Designing a minibinder against ThiS

The target is the thiamine biosynthesis protein ThiS from Streptomycetaceae, a small sulfur carrier. Its binding site is a stretch of beta strands bordered by loops and short helical segments, where the second helix of a 90-residue minibinder lies. Every structure and outcome here comes from computation, and none has been measured in an experiment.

Target sequence: MSASKTASTTGPMTVSVNGEPRQLPGGTTLDLLVAELTPARSGVAAAVNEQVVPRGQWPATPLDDGDRVEVLTAVQGG

Starting binder sequence: DKLYKKELKKLAKLFKELMKKKGSTKRSRTKLILYLEALIDEEAEKEGITEWLVEYDDETLDVGIFMKSSDEDAVKRVYRKVEKKLKKLQ

Structure prediction before any mutation:
Amino acid sequence: MSASKTASTTGPMTVSVNGEPRQLPGGTTLDLLVAELTPARSGVAAAVNEQVVPRGQWPATPLDDGDRVEVLTAVQGG
Amino acid sequence: DKLYKKELKKLAKLFKELMKKKGSTKRSRTKLILYLEALIDEEAEKEGITEWLVEYDDETLDVGIFMKSSDEDAVKRVYRKVEKKLKKLQ
Repeated sequence: MSASKTASTTGPMTVSVNGEPRQLPGGTTLDLLVAELTPARSGVAAAVNEQVVPRGQWPATPLDDGDRVEVLTAVQGG
Repeated sequence: DKLYKKELKKLAKLFKELMKKKGSTKRSRTKLILYLEALIDEEAEKEGITEWLVEYDDETLDVGIFMKSSDEDAVKRVYRKVEKKLKKLQ
């Protein structure tokens, strides 16, 4: 590829969070995004591109430009 | 055995029936799965249960719910509280 490409670190990306665009640093993982969205330590679930990601996998789930993220908390009653 | 499957099998069957009634699209099914995960995440935390898993196949609608604990009564309390919330959606 040509030398005119940027040599800097990965720039910001845009994901959708619950239907709203949000700009994130490149390399952001799902656990970091969820921590930005809610202080709750439990009762939280998340999906990326309509695939639910278990909490134990959040730190190992990098987000990409254009990803659709849904985050839900259980404090919302049934 | 410290892996609980039978009690959670009934919960998984209830959830599968909810998916059939209310999960007509992938989006609505995803939202139902998110709700189940959030409910278990909350109730398991209250009981100090850290090892649990929901498996779901969107093509077959098969659901598996697994919980590992030394405290059977805690697992039953999680089951009953989650079941109660899910039944409100029926």

The target's strands present a mostly nonpolar surface of Val44, Ala45, Ala46, Ala47 and Leu72, with Val52 alongside. Toward one end lie Asn18, Glu50 and Glu70, and toward the other Ser42, Gly43, Arg55, Thr73 and Ala74. Each design is made from the running best, initially the starting binder, and compared with it.

The binder's Lys31 only grazes target Leu72, while its Glu42 rests against target Ala74. Is predicted binding lost with K31R+E42L? No, it improves, and this design becomes the running best. Arg31 lies against target Leu72 and forms a salt bridge with Glu70, and Leu42 covers both Gly43 and Ala74, though binder Thr30 loses a hydrogen bond to the backbone of target Glu50. The new charge pair and the nonpolar cover could each help, but their effects cannot be separated.

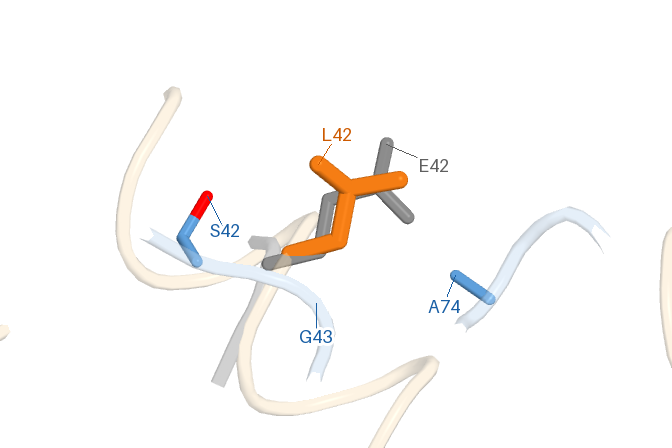
E42L is shown near target Ser42, Gly43 and Ala74, with the old side chain gray, the new one orange and target residues blue. Throughout, dashed lines are the polar contacts of just the one model drawn; the text goes by what most predictions agree on, which may be fewer bonds.

Binder Leu42 now touches target Gly43 and Ala74, while Lys85, in the binder's third helix, has no lasting contact. What is the impact of L42K+K85R? Predicted binding strength is about the same, so the running best stays. Lys42 keeps both neighbors, and Arg85 hydrogen-bonds to the backbone of target Ala74. Lysine's hydrocarbon stem may stand in for leucine, or a loss and a gain may cancel.

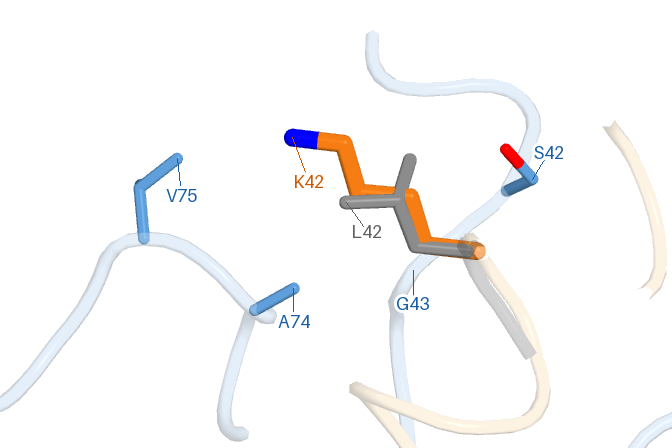
L42K is shown with target Ser42, Gly43, Ala74 and Val75.

Binder Arg27 pairs with target Glu70 and hydrogen-bonds to the Asn18 backbone. Binder Glu37 skims target Ala45 and Val52, and Leu42 covers Gly43 and Ala74. Does R27K+E37Y+L42K do anything to binding at all? Not really: it is predicted to be neutral and is not kept. Tyr37 settles against target Val52 and Pro54, but Lys27 makes no steady contact and Lys42 retains only Gly43. The ring's added contact may offset the loss of arginine's interactions.

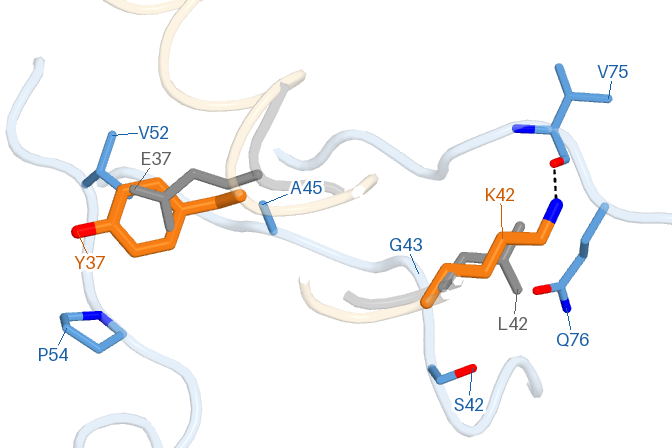
L42K and E37Y are shown with target residues including Gly43, Val52 and Pro54.

The binder's small Ala38 sits against target Val44, Thr73 and Ala74, while Arg27 engages Asn18 and Glu70, and Glu37 brushes Ala45 and Val52. Is R27I+E37T+A38E a stronger binder than the running best, or a weaker one? A far weaker one, by prediction. Ile27 gives up arginine's bonds, Thr37 meets target Ala45, and Glu38 spreads to Gly43 and Leu72 and hydrogen-bonds to the Ala74 backbone. Both the lost salt bridge and a charge pushed into a snug, largely nonpolar spot are plausible costs.

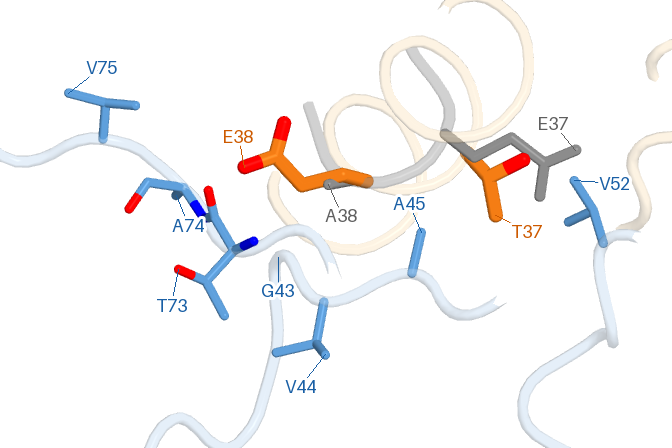
A38E and E37T are shown with target residues including Val44, Ala45, Val52 and Ala74.

Binder Glu37 still makes only glancing contact with target Ala45 and Val52, and binder Ala38 and Leu42 share target Ala74. Would E37R+A38I+L42Q be a step backward? Yes, modelled binding worsens greatly. Arg37 reaches target Val52, Gln42 keeps leucine's partners, and Ile38 adds Gly43, Ala45 and Leu72. However, binder Asp41 loses its hydrogen bond to the backbone of target Val44, suggesting that the branched isoleucine may disturb the seating of the helix.

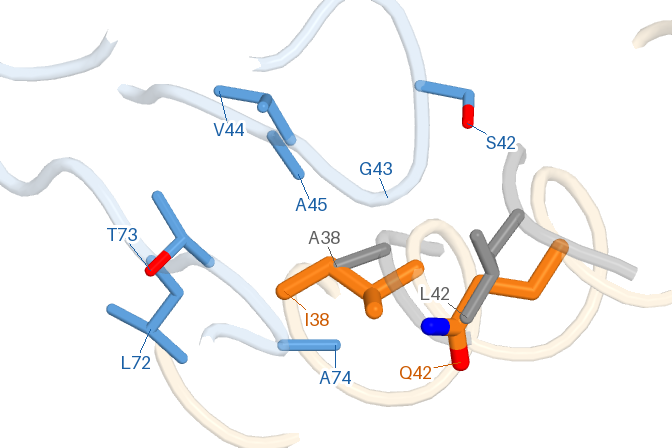
A38I and L42Q are shown with target residues including Gly43, Val44, Leu72 and Ala74.

Binder Asp41 hydrogen-bonds to the backbone of target Gly43 and Val44 and forms a salt bridge with Arg55. One helical turn away, Ala38 also touches Val44. Is binding preserved, improved or reduced following A38M+D41H? It is predicted to be sharply reduced. His41 bonds to the backbone of target Arg41, Gly43 and Val44 but touches Arg55 without a salt bridge, and Met38 trades Val44 for Gly43 and Leu72. The missing negative charge, the added bulk or both may be responsible.

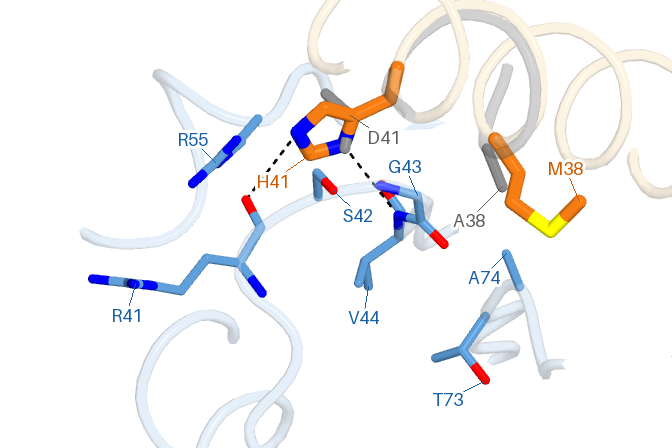
D41H and A38M are shown with target residues including Arg41, Gly43, Val44 and Arg55.

At opposite ends of the interface, binder Lys26 touches target Glu50 and binder Glu45 touches target Ser42, while Asp41 holds the target's backbone and Arg55. Is binding lost with K26Q+D41E+E45Q? Yes, computed binding declines. Gln26 stays against Glu50, Gln45 hydrogen-bonds to Ser42, and Glu41 keeps the backbone bonds and salt bridge, although neither it nor Leu42 now nestles against target Gly43. The contacts explain little here, but glutamate's extra carbon may fit less comfortably.

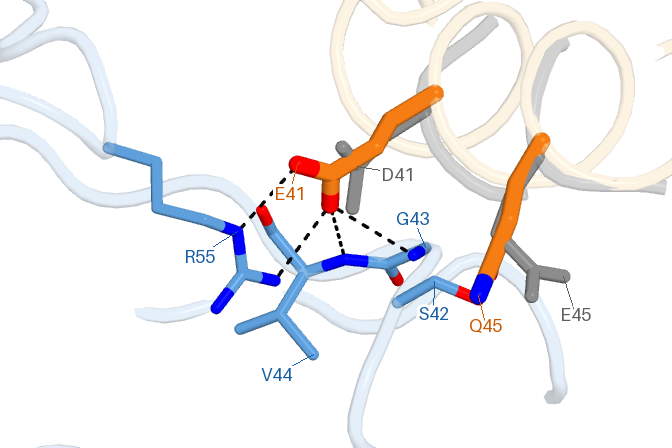
D41E and E45Q are shown with target Ser42, Gly43, Val44 and Arg55.

Binder Lys26 meets target Glu50, Arg31 spans Glu70 and Leu72, and Ala38 faces Val44, Thr73 and Ala74. How does K26Y+R31V+A38Y affect binding strength? The predicted strength drops steeply, and the binder shifts on the target. Tyr26 gains a hydrogen bond to the Glu50 backbone, but Val31 loses touch, Tyr38 leaves Val44, and binder Leu34 parts from target Ala47. A large ring at position 38 probably displaces the helix, with the lost salt bridge perhaps adding to the cost.

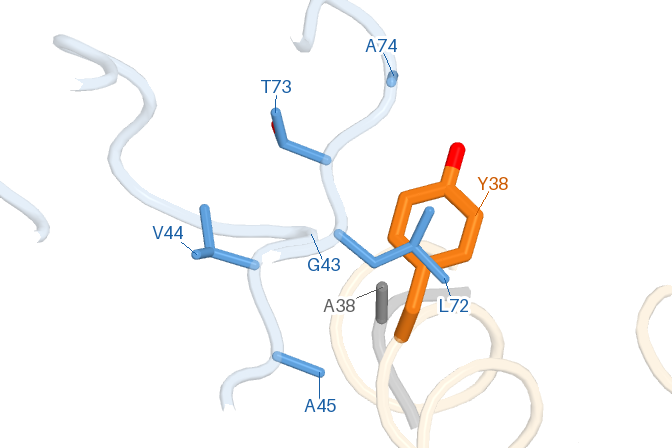
A38Y is shown with target residues including Gly43, Val44, Leu72 and Ala74.

Along one flank of the binder's helix, Thr30 lies against target Glu50 and Ile33 against Val52, while Glu37 hardly reaches Ala45 and Val52. Does T30V+I33L+E37Y change binding at all? Yes, it strengthens predicted binding, and all three replacements join the running best. Val30 and Leu33 keep the same partners, and Tyr37 now leans on target Val52. More nonpolar cover around that valine is a plausible reason, but tyrosine cannot take sole credit, having also appeared in a neutral design.

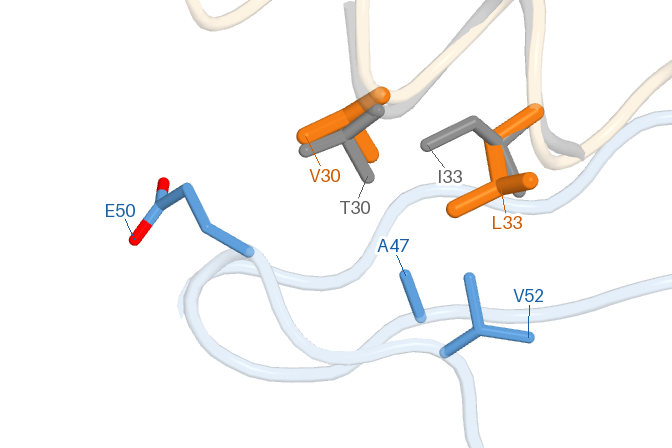
T30V and I33L are shown with target Ala47, Glu50 and Val52.

Binder Leu34 occupies the middle of the site, among target Ala45, Ala46, Ala47, Val52, Glu70 and Leu72, and Ala38 now touches Val44 and Ala74. Which better describes L34Y+A38V, stronger than the running best or weaker? Much weaker, in the prediction. Tyr34 hydrogen-bonds to Glu70 but leaves Ala45 and Ala46, Val38 touches more of the target, and binder Arg31 loses its salt bridge to Glu70. The larger side chains may crowd the surface, and tyrosine may compete with arginine for the glutamate.

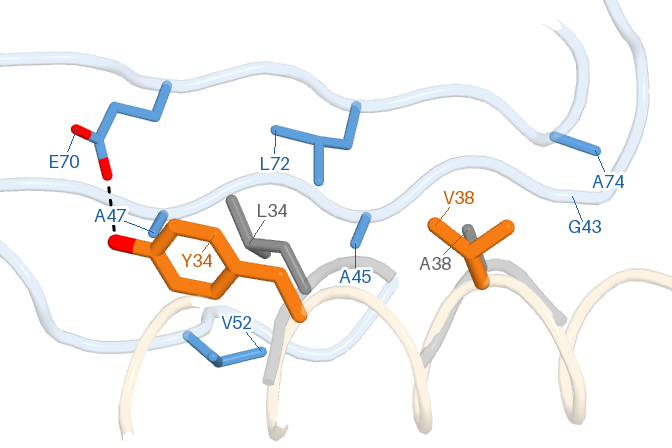
L34Y and A38V are shown with target residues including Ala45, Ala47, Glu70 and Leu72.

The binder's central Leu34 and flanking Tyr37 both touch target Val52. Would L34F+Y37M set this binder back? Yes, expected binding worsens severely. The variant cannot be placed reliably on the target, so its contacts are unknown. A rigid ring may suit the center less well than leucine, though losing tyrosine could also matter.

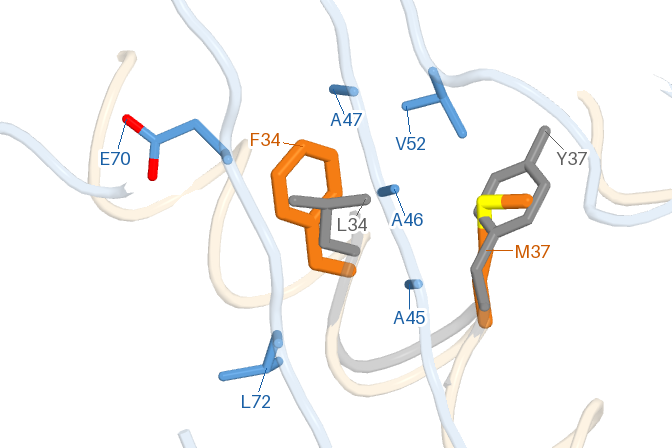
L34F and Y37M are shown with target residues including Ala45, Ala47, Val52 and Leu72.

Binder Leu34 and Ala38 lie on the target's strands, and Asp41 secures the adjoining backbone and Arg55. Does L34F+A38L+D41M leave binding preserved, improved or reduced? Greatly reduced, according to the computation, which finds no dependable arrangement of the complex. Methionine cannot reproduce aspartate's polar bonds, and extra nonpolar bulk seems to be no substitute for fit.

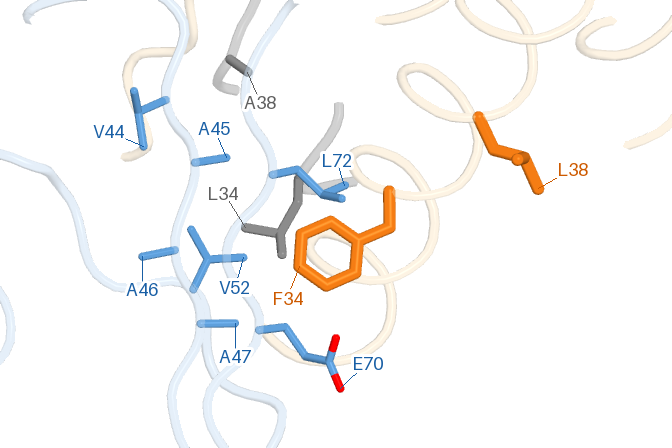
L34F and A38L are shown with target residues including Val44, Ala45, Val52 and Leu72.

Binder Ala38 touches target Val44 and Ala74, and Glu45 rests by Ser42. Is binding lost with A38L+E45F? Yes, predicted binding declines. Leu38 picks up target Gly43, Ala45, Leu72 and Thr73 but leaves Val44, Phe45 finds no steady partner, and binder Arg31 slips off Leu72. Crowding is again plausible, although the decline is milder than in the designs carrying Val38 or Ile38, so size at this position alone does not set the penalty.

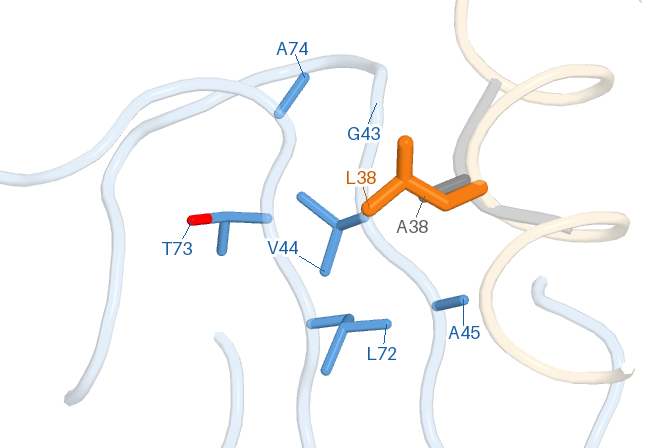
A38L is shown with target residues including Gly43, Val44, Leu72 and Ala74.

Binder Arg31 engages target Asn18, Glu70 and Leu72, Leu34 fills the center, and Leu89 in the third helix has no regular contact. What does R31H+L34F+L89Q do to binding strength? The modelled strength falls a long way. Phe34 keeps all of leucine's neighbors and adds target Val71, but His31 merely grazes Leu72, Gln89 only brushes Gly78, and binder Lys26 and Ala38 lose Glu50 and Val44 respectively. Losing arginine's bonds likely hurts, and the ring may prop the helix away.

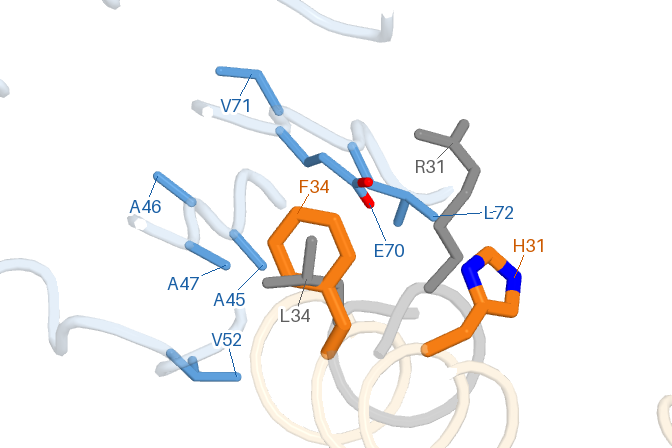
L34F and R31H are shown with target residues including Ala47, Glu70, Val71 and Leu72.

Binder Lys26 borders target Glu50, Leu34 covers the nonpolar strands, and Asp41 bonds to Gly43, Val44 and Arg55. Does K26N+L34Q+D41L make any difference? Yes, it weakens predicted binding drastically, leaving no trustworthy placement from which to read contacts. A likely cause is mismatched chemistry, with a polar amide facing the nonpolar patch and a hydrocarbon facing groups that need polar partners.

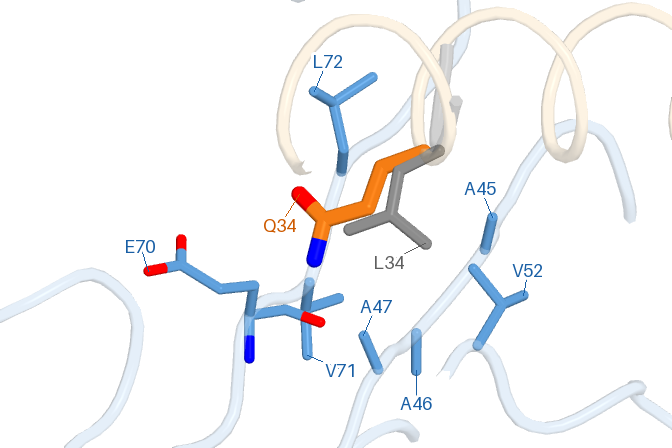
L34Q is shown with the variant laid onto the earlier design's pose, near target residues including Ala45, Ala47, Val52 and Leu72.

Binder Leu33 leans on target Val52, and Ala38 on Val44 and Ala74. Is L33A+A38N stronger or weaker than the running best? Far weaker, as modelled. Ala33 scarcely reaches Val52. Asn38 hydrogen-bonds to the backbone of target Gly43 and Leu72, but binder Asp41 loses its Val44 bond and its close fit against Ser42 and Gly43. The new bonds seem not to repay a disturbed neighbor and thinner cover over Val52.

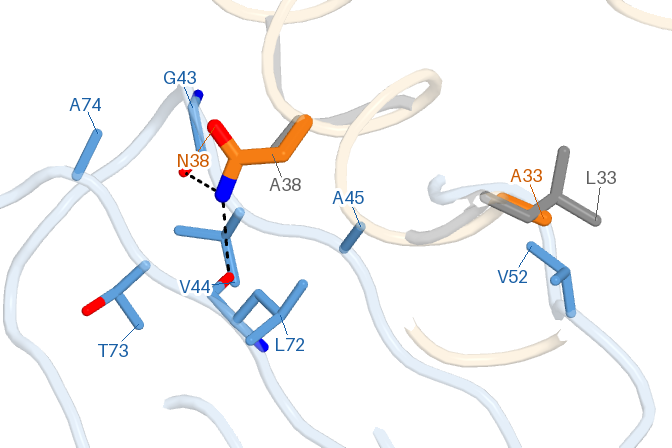
A38N and L33A are shown with target residues including Gly43, Val44, Val52 and Leu72.

The best design overall carries T30V+K31R+I33L+E37Y+E42L. It is predicted to bind far better than the starting binder, and its interface is modelled with confidence.

Final binder sequence: DKLYKKELKKLAKLFKELMKKKGSTKRSRVRLLLYLYALIDLEAEKEGITEWLVEYDDETLDVGIFMKSSDEDAVKRVYRKVEKKLKKLQ

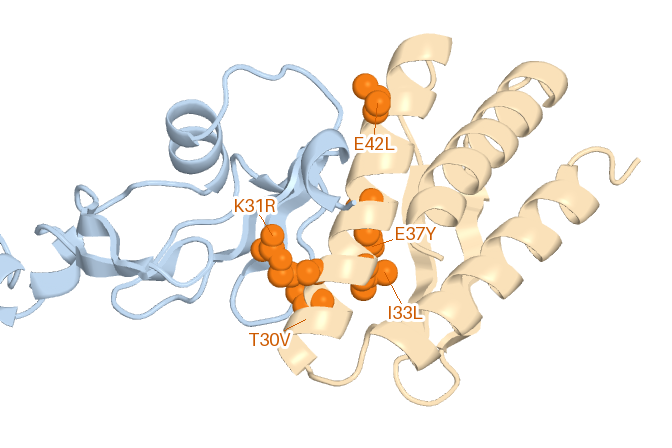
The whole final complex is shown with the target pale blue, the binder pale orange and the side chains that differ from the start as orange spheres.

Against this target, the predictions favor a helix seated on binder Leu34, Ala38 and Asp41: a medium aliphatic side chain on the nonpolar strands, a very small one against target Val44 and Ala74, and a short acid that bonds to the target's backbone and Arg55. Every design that alters any of them fares worse, although each also carries other replacements.

Around that core, the predictions favor arginines at binder positions 27 and 31 to reach target Glu70 and Asn18, with Val30 beside Glu50 and with Leu33 and Tyr37 covering Val52. Binder Tyr35 and Leu42 add cover near target Ala74, and position 42 appears to tolerate lysine too. They argue against aromatic or polar side chains at 34, anything larger than alanine at 38, a longer or uncharged residue at 41, and a shorter one at 31. Extra contacts are a poor trade when they unsettle the fit of the core.